The binder, a nanobody, covers a patch of helices and neighbouring loops on its target, a Rap1a immunity protein domain-containing protein from Pseudomonadota. This surface mixes nonpolar side chains, exposed backbone and charged residues.

Target sequence: MIRYFLPLAACLAGGNAHAYEARELLEDCRAAERFYAGEKTGGDTLAALRSGRCIAYVAGFADGYAVSDYLTEKIGVRLNAFCLPQDRELSRRLVRAVVIHVERVPPETTMSTANLVAGALAKAFPCPEPAPEKAASKESEKPPAKLERTR

Starting binder: QLQLVETGGGLVKPGGSLRLSCVVSGFSVFYYWTAWVRQAPGKELEWVSRIRQLLEKTYYEDSVKGRFTISTDNAKNTLYLQMSSLKPEDTAVYYCARLLINIKKGTYLIDHWGQGTQVTVSS

Predicted complex (target, then binder):
Amino acid sequence: MIRYFLPLAACLAGGNAHAYEARELLEDCRAAERFYAGEKTGGDTLAALRSGRCIAYVAGFADGYAVSDYLTEKIGVRLNAFCLPQDRELSRRLVRAVVIHVERVPPETTMSTANLVAGALAKAFPCPEPAPEKAASKESEKPPAKLERTR
Amino acid sequence: QLQLVETGGGLVKPGGSLRLSCVVSGFSVFYYWTAWVRQAPGKELEWVSRIRQLLEKTYYEDSVKGRFTISTDNAKNTLYLQMSSLKPEDTAVYYCARLLINIKKGTYLIDHWGQGTQVTVSS
Repeated sequence: MIRYFLPLAACLAGGNAHAYEARELLEDCRAAERFYAGEKTGGDTLAALRSGRCIAYVAGFADGYAVSDYLTEKIGVRLNAFCLPQDRELSRRLVRAVVIHVERVPPETTMSTANLVAGALAKAFPCPEPAPEKAASKESEKPPAKLERTR
Repeated sequence: QLQLVETGGGLVKPGGSLRLSCVVSGFSVFYYWTAWVRQAPGKELEWVSRIRQLLEKTYYEDSVKGRFTISTDNAKNTLYLQMSSLKPEDTAVYYCARLLINIKKGTYLIDHWGQGTQVTVSS
């Protein structure tokens, strides 16, 4: 009985090694865009599946980032990778951003799907940049004591 | 957990070239602002260059623009500084650093850096 759980866990780990590919994401997100545009061509189960997979992936990505961003704010810093609006149409805008960005990526890219989505959101939803570099660069930053890292 | 390890420093003649490397563990050089900063003896810390591959953005201080090139290798999680046309005033300890944004000030801060690598440019 215990032995059956060990083989099952190994199989699941191996099966989960296959990442959602960028080409699949792009195709799914194109289906999602047609759905948002109001194209409903009667009971197309494949289109519904593709649309749902895209939307779930990009919304989950955005939610994961929002949790990380919240946690870093509690310690007084900000990641500023991208700045998502408070918007009822956020999912539609995320999908649009992904399609725009991934269509322009060379087919030979070695970037992961997650990195491509991050790049898409960073371009579509930029954050305000810090104060001018000259004003900030020399006065706000000093190394710790030169021999001492934190304990 | 977070580590930044600089290598590639050394002694070089004026006009020479040198490539610094920073092997990073514990975070992604793709997602974060990372920087090269330097400190010459008796001088304050000085920005050299910074990059955030996620945003496809780079920045160079005027004193190094056109001579130095910052880049990353995401597969190796490594930051580079290619230095060319080196001058005696480039002599310093070079650090690689991770930058975050201080919410209160709205400025960059260095939250982690390495132990540095010495670059000496002299005849």

All structures and binding effects here are predicted by computation, and none is measured in a laboratory. Numbering is sequential along each chain rather than by an antibody scheme. Each candidate makes replacements in the best binder so far, the parent sequence.

## Ile103 to Arg

Does Ile103 to Arg reduce the binder's affinity for the target? No, predicted affinity seems steady. In CDR3, both residues lie against target Glu73, Gly76, Val77 and Arg78 and share a backbone hydrogen bond with Gly76. Arginine adds a salt bridge to Glu73, but the binder shifts and its Tyr32 leaves target Leu79, perhaps cancelling the benefit. Isoleucine stays.

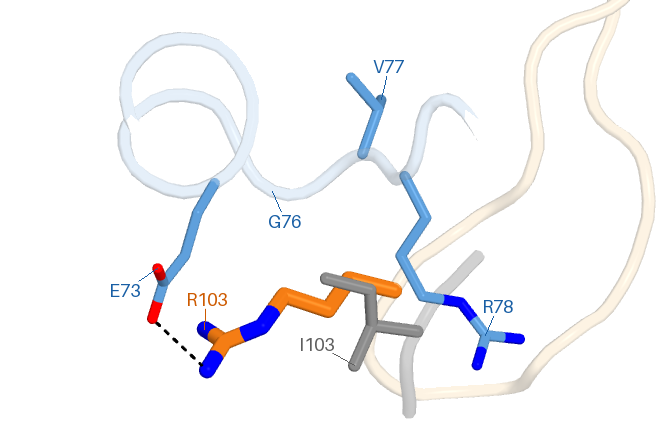
Ile103 (gray) to Arg (orange), with target Glu73, Gly76, Val77 and Arg78 in blue. Here and below, any dashes link polar atoms that lie close in one sampled model; only those that persist from model to model count as bonds in the text.

## Arg52 to Tyr, Gly106 to Leu

Would you expect Arg52 to Tyr with Gly106 to Leu to help the binder engage the target? No, the pair is predicted to hinder engagement severely and is dropped. In the parent sequence, CDR2's Arg52 hydrogen-bonds to the backbone of target Leu79 and Asn80, while CDR3's Gly106 only grazes the target. Losing those bonds may matter, but the candidate cannot be placed reliably, and neither replacement can be blamed alone.

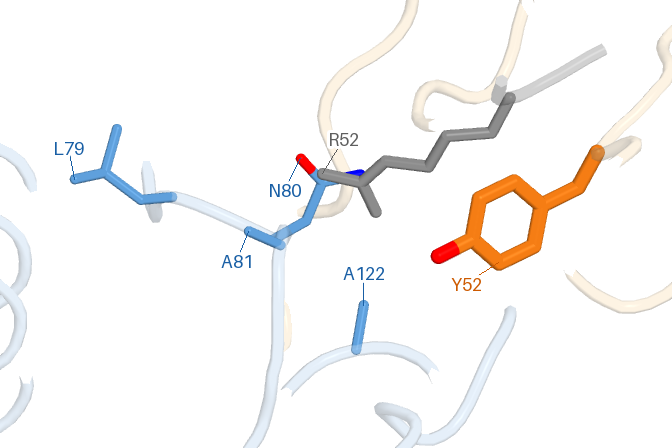
Arg52 to Tyr beside target Leu79, Asn80 and Ala81.

## Leu55 to Trp, Leu100 to Ile

Is the binder improved by Leu55 to Trp with Leu100 to Ile? It appears so in the prediction, and both are carried forward. In CDR2, Leu55 hardly reaches the target, whereas tryptophan spreads over target Ala81, Cys127 and Glu129 and hydrogen-bonds to the Ala81 backbone. In CDR3, Ile100 meets target Val77 as leucine does. The added surface may explain the gain, but the replacements arrive together and the binder also shifts.

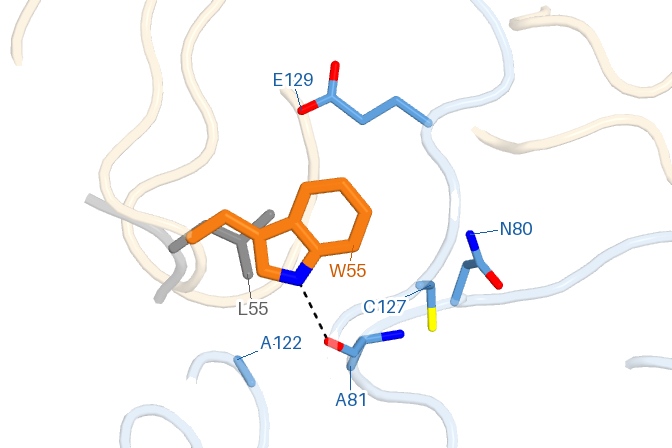
Leu55 to Trp near target Ala81, Cys127 and Glu129.

## Tyr31 to Trp

Does the Tyr31 to Trp candidate gain or lose affinity? It gains predicted affinity and becomes the parent sequence. In CDR1, tyrosine rests on target Asn115 and Ala118. Tryptophan preserves the Ala118 contact and a hydrogen bond to Asn115, and also reaches target Phe61, Tyr65, Leu79, Ala81 and Phe82. Its larger, less polar ring plausibly suits this mostly hydrophobic patch.

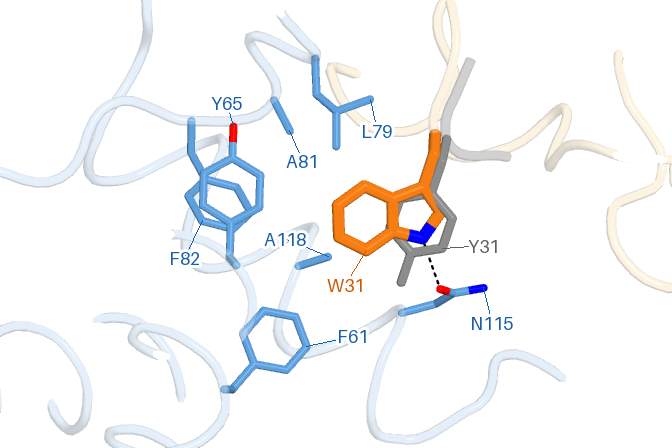
Tyr31 to Trp among target Phe61, Tyr65, Phe82 and Asn115.

## Ile103 to Glu

How should Ile103 to Glu rank against the parent sequence? Level with it in predicted binding. Glutamate forms a salt bridge with target Arg78 but gives up isoleucine's packing and backbone bond to target Gly76. Binder Ile101 also loses its backbone bond to Arg78. The charge pair may offset these losses, and the parent sequence stands.

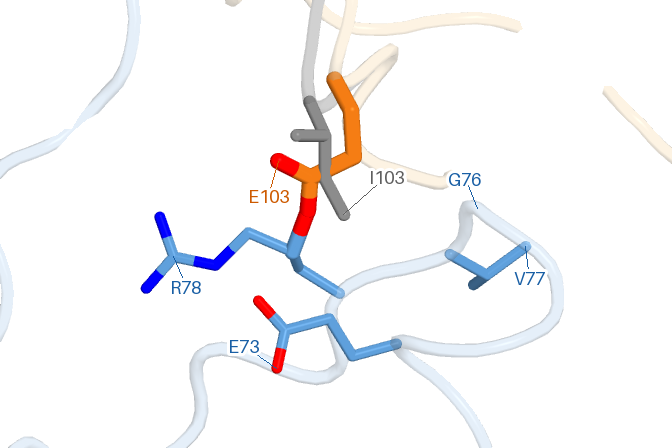
Ile103 to Glu with target Glu73, Gly76, Val77 and Arg78.

## Trp55 to Asn

What affinity change is expected for Trp55 to Asn? None to speak of, so tryptophan stays. The smaller asparagine surrenders the ring's contacts and merely brushes target Ala122 and Glu129, while binder Glu56 gains packing against target Lys123. Either that compensates, or Trp55 contributes less than its contacts suggest.

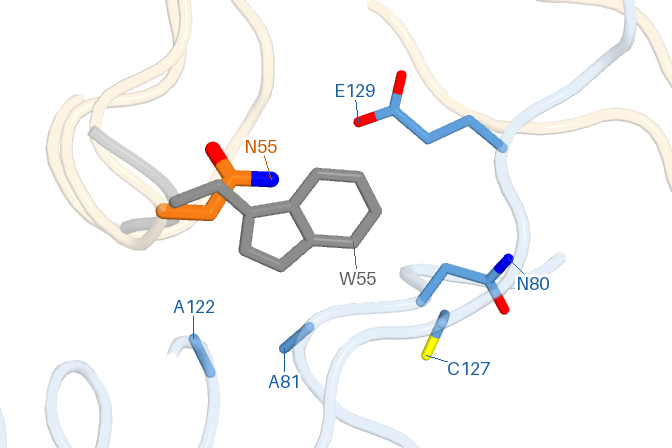
Trp55 to Asn near target Ala81, Ala122, Cys127 and Glu129.

## Gly106 to Val

Does Gly106 to Val reduce affinity? No, modelled affinity holds steady. Glycine scarcely touches target Pro130, and valine supplies a side chain that rests on it, but binder Trp31 loses target Leu79. There seems to be room here without a net reward, and glycine is kept.

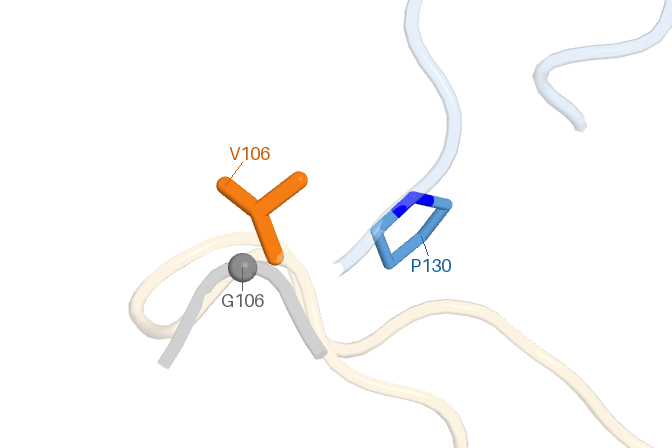
Gly106 to Val beside target Pro130.

## Phe30 to Ser, Ile103 to Lys

Would you expect Phe30 to Ser with Ile103 to Lys to help engagement? No, predicted binding is far worse, and neither is kept. In the parent sequence, CDR1's Phe30 covers target Met111 and Asn115, and Ile103 lies along the target loop around Val77. The candidate has no dependable bound structure. Since position 103 tolerates arginine in the starting binder, losing the ring is the likelier cause, though this pair cannot establish it.

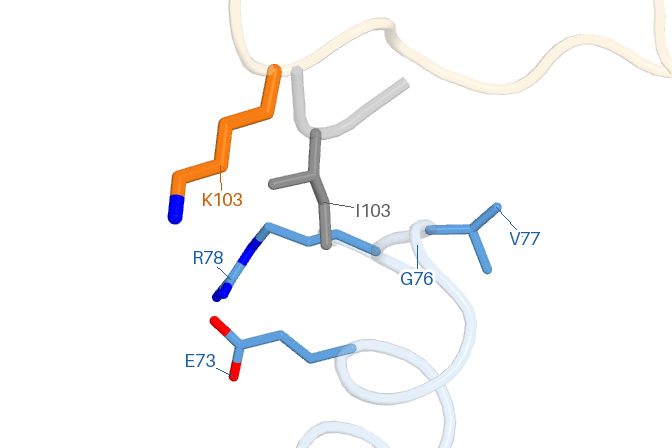
Ile103 to Lys, laid onto the earlier design's pose, with target Glu73, Val77 and Arg78.

## Trp31 to Phe

Is the binder improved by Trp31 to Phe? It appears not; predicted binding is about the same, and tryptophan remains. Of tryptophan's target contacts, phenylalanine retains only Ala81, and binder Tyr32 loses target Leu79. The contacts do not explain the tie, which warns against crediting tryptophan's earlier gain to size alone.

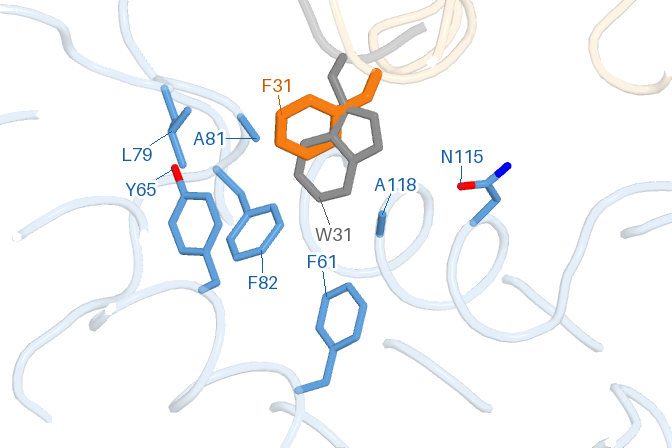
Trp31 to Phe among target Phe61, Tyr65, Ala81 and Phe82.

## Phe30 to Ile

Does the Phe30 to Ile candidate gain or lose affinity? It loses a great deal of predicted affinity and is set aside. Isoleucine still touches target Met111 but no longer Asn115, and the binder moves. A branched aliphatic side chain apparently cannot stand in for the flat ring, although both are hydrophobic.

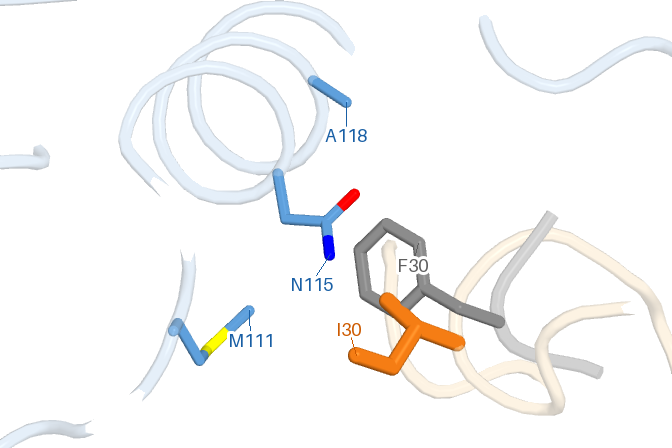
Phe30 to Ile with target Met111, Asn115 and Ala118.

## Asn102 to Asp

How should Asn102 to Asp rank against the parent sequence? Above it in predicted binding, so aspartate is carried forward. Either residue at this CDR3 position only skims target Gly76. However, the binder settles differently, and its CDR2 Arg50 gains a salt bridge to target Glu129. The benefit of the added negative charge may therefore be indirect.

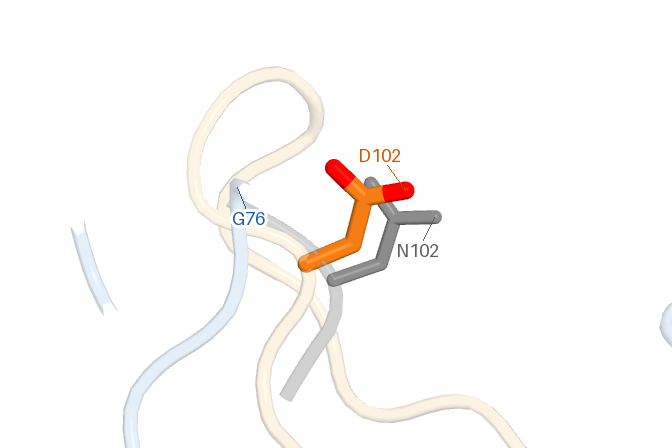
Asn102 to Asp near target Gly76.

## Phe30 to Met

What affinity change is expected for Phe30 to Met? A large decrease, so phenylalanine stays. Methionine keeps contact with both target Met111 and Asn115, yet the pose changes: binder Trp55 loses its packing on target Ala81, and binder Tyr59 on target Glu129. Together with the isoleucine result, this suggests that the rigid aromatic ring helps seat the whole binder.

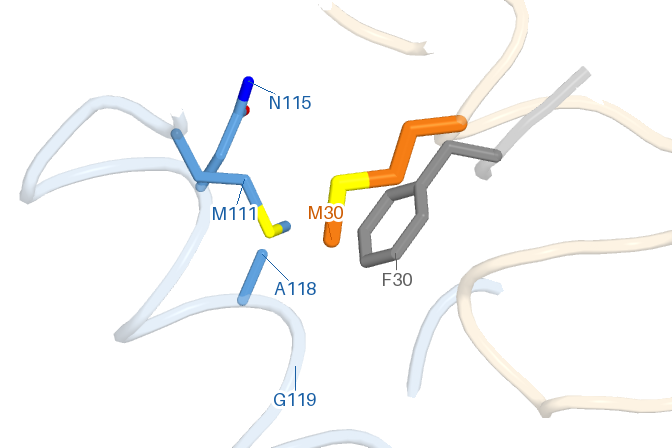
Phe30 to Met with target Met111, Asn115, Ala118 and Gly119.

## Ile103 to Glu, beside Asp102

Does Ile103 to Glu reduce affinity now that the binder carries Asp102? Yes, predicted affinity decreases, and isoleucine is retained. Glutamate packs only against target Arg78, loses the backbone bond to target Gly76 and sits near the like charge of target Glu73. Binder Arg50 also loses its salt bridge. Repulsion, without the earlier bridge to Arg78, may explain why a once neutral replacement is costly in this parent sequence.

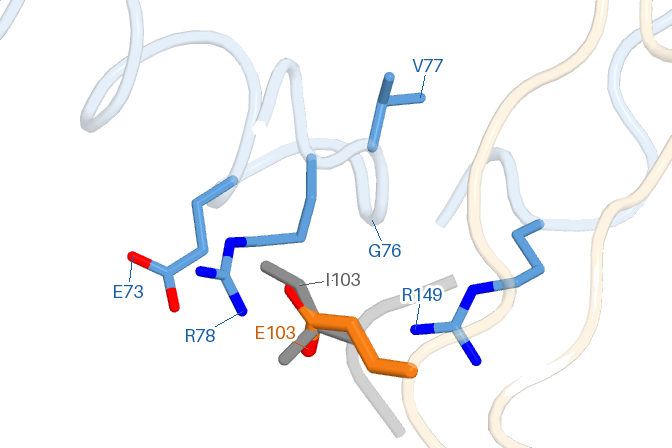
Ile103 to Glu with target Glu73, Gly76, Val77 and Arg78.

## Lys105 to Arg

Would you expect Lys105 to Arg to help engagement? No, modelled engagement seems unaffected. Neither residue at this CDR3 position holds a lasting target contact, and the positive charge is conserved. Binder Tyr59 loses its packing on target Glu129 at no evident cost. Lysine stays.

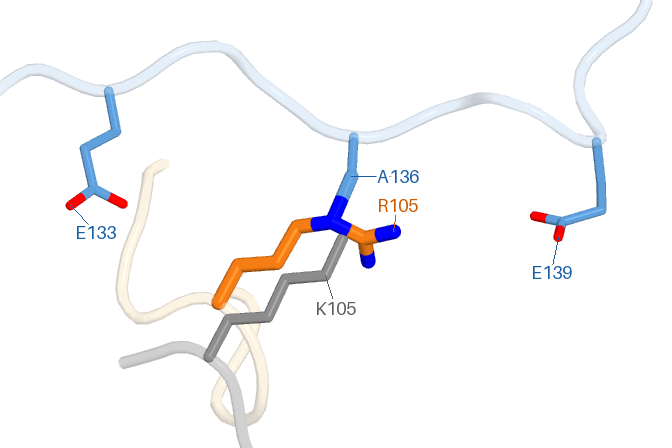
Lys105 to Arg with target Glu133, Ala136 and Glu139.

## Leu54 to Lys, Leu109 to Tyr

Is the binder improved by Leu54 to Lys with Leu109 to Tyr? It appears not; predicted binding worsens sharply, and both are discarded. CDR2's Leu54 nestles against target Ala81, Ala118 and Ala122, while CDR3's Leu109 has no stable target contact. A charge among those alanines is the likelier problem, but the replacements are not separated and the candidate's placement is too uncertain to inspect.

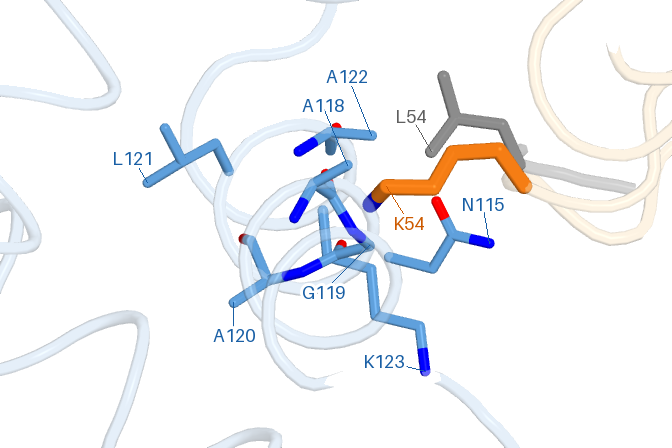
Leu54 to Lys, laid onto the earlier design's pose, near target Ala118, Ala122 and Lys123.

## Thr107 to Tyr

Does the Thr107 to Tyr candidate gain or lose affinity? It loses predicted affinity and is not kept. In CDR3, threonine grazes target Pro130, whereas the bulkier tyrosine meets target Ser140. The shifted binder adds framework contacts with target Glu141 and Pro143, but its Trp31 leaves target Leu79 and its Arg50 salt bridge breaks. The new contacts seem worth less than the old.

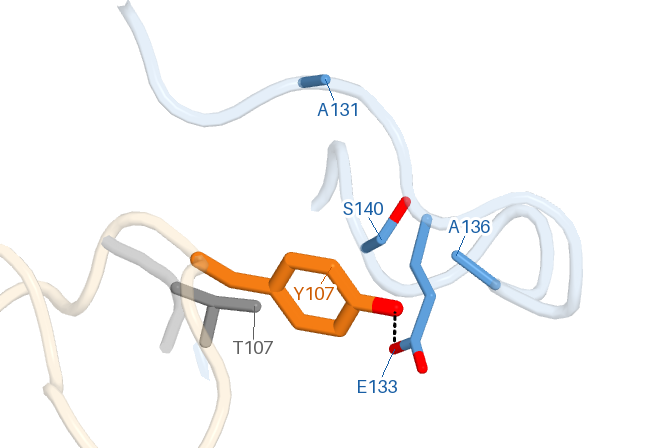
Thr107 to Tyr, with the old binder laid onto the new pose, near target Glu133, Ala136 and Ser140.

## Thr107 to Lys

How should Thr107 to Lys rank against the parent sequence? Level with it in computed binding, so threonine remains. Lysine reaches target Glu139 to form a salt bridge that threonine lacks, while binder Tyr59 loses packing on target Glu129. The bridge may only repay that loss and the cost of restraining a flexible side chain.

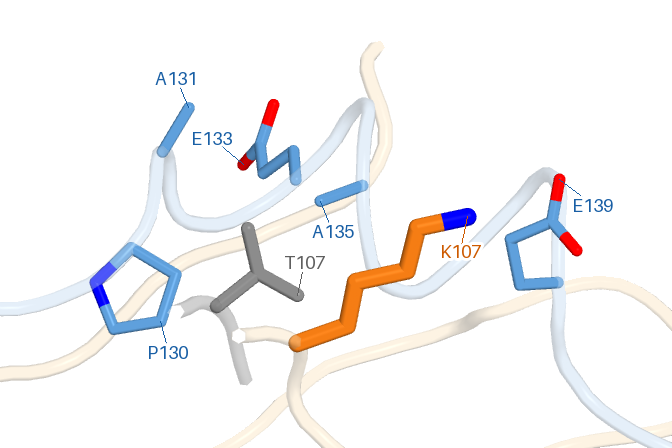
Thr107 to Lys with target Pro130, Glu133 and Glu139.

## Tyr32 to Trp, Arg50 to Tyr

What affinity change is expected for Tyr32 to Trp with Arg50 to Tyr? A decrease, so neither is adopted. In CDR1, Trp32 keeps target Leu79 and adds Val77. Tyr50 trades arginine's bridge to target Glu129 for packing and hydrogen bonds with the backbone at target Pro132 and Glu133. Binder Lys57 loses its bridge to Glu129 too, and binder Trp31 and Trp55 shed some packing. The lost charge pairs may be responsible, though neither replacement is tested alone.

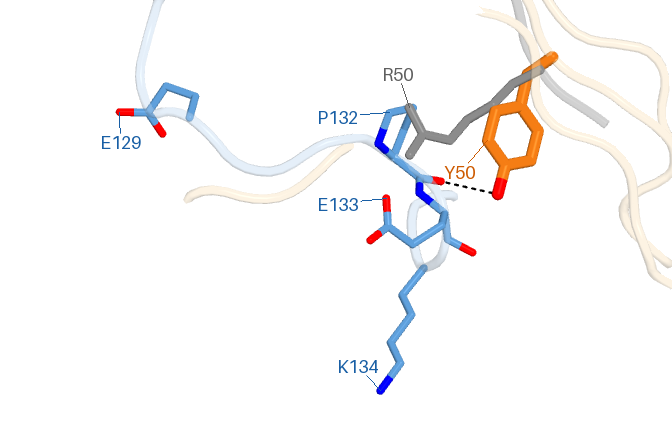
Arg50 to Tyr with target Glu129, Pro132 and Glu133.

## What the predictions favor

The best design carries Tyr31 to Trp, Leu55 to Trp, Leu100 to Ile and Asn102 to Asp. It is predicted to bind far better than the starting binder, with a confidently modelled interface.

Final binder: QLQLVETGGGLVKPGGSLRLSCVVSGFSVFWYWTAWVRQAPGKELEWVSRIRQLWEKTYYEDSVKGRFTISTDNAKNTLYLQMSSLKPEDTAVYYCARLIIDIKKGTYLIDHWGQGTQVTVSS

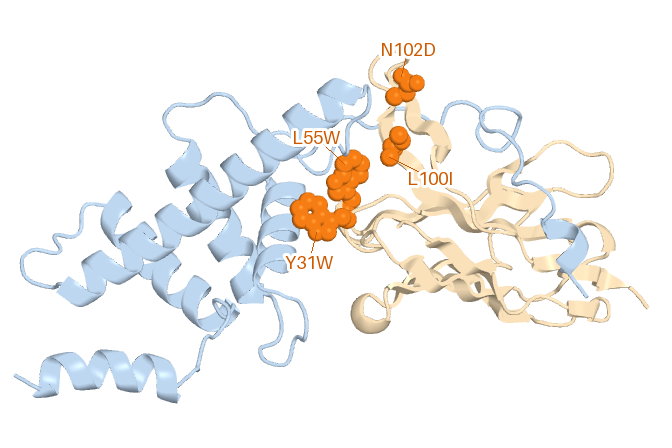
The final complex, with the target pale blue, the binder pale orange and side chains that differ from the start as orange spheres.

Against the target's helices, the predictions favor aromatic binder residues: phenylalanine at 30, over target Met111 and Asn115, and tryptophan at 31, where phenylalanine does about as well. Paired replacements suggest, less firmly, keeping nonpolar Leu54 against the target's alanines and Arg52 as a hydrogen-bond donor to its backbone.

Along the target loop from Gly76 to Arg78, the favored binder uses isoleucines at 100, 101 and 103 for packing, with backbone bonds from the latter two and aspartate at 102. Its positive Arg50 and Lys57 pair with target Glu129. Binder positions 55, 105 and 106 tolerate the single replacements tried.

The predictions argue against aliphatic residues at binder position 30, glutamate at 103 beside Asp102, tyrosine at 107 and probably a charge at 54. They give little reward for a new contact that comes at the expense of an established one.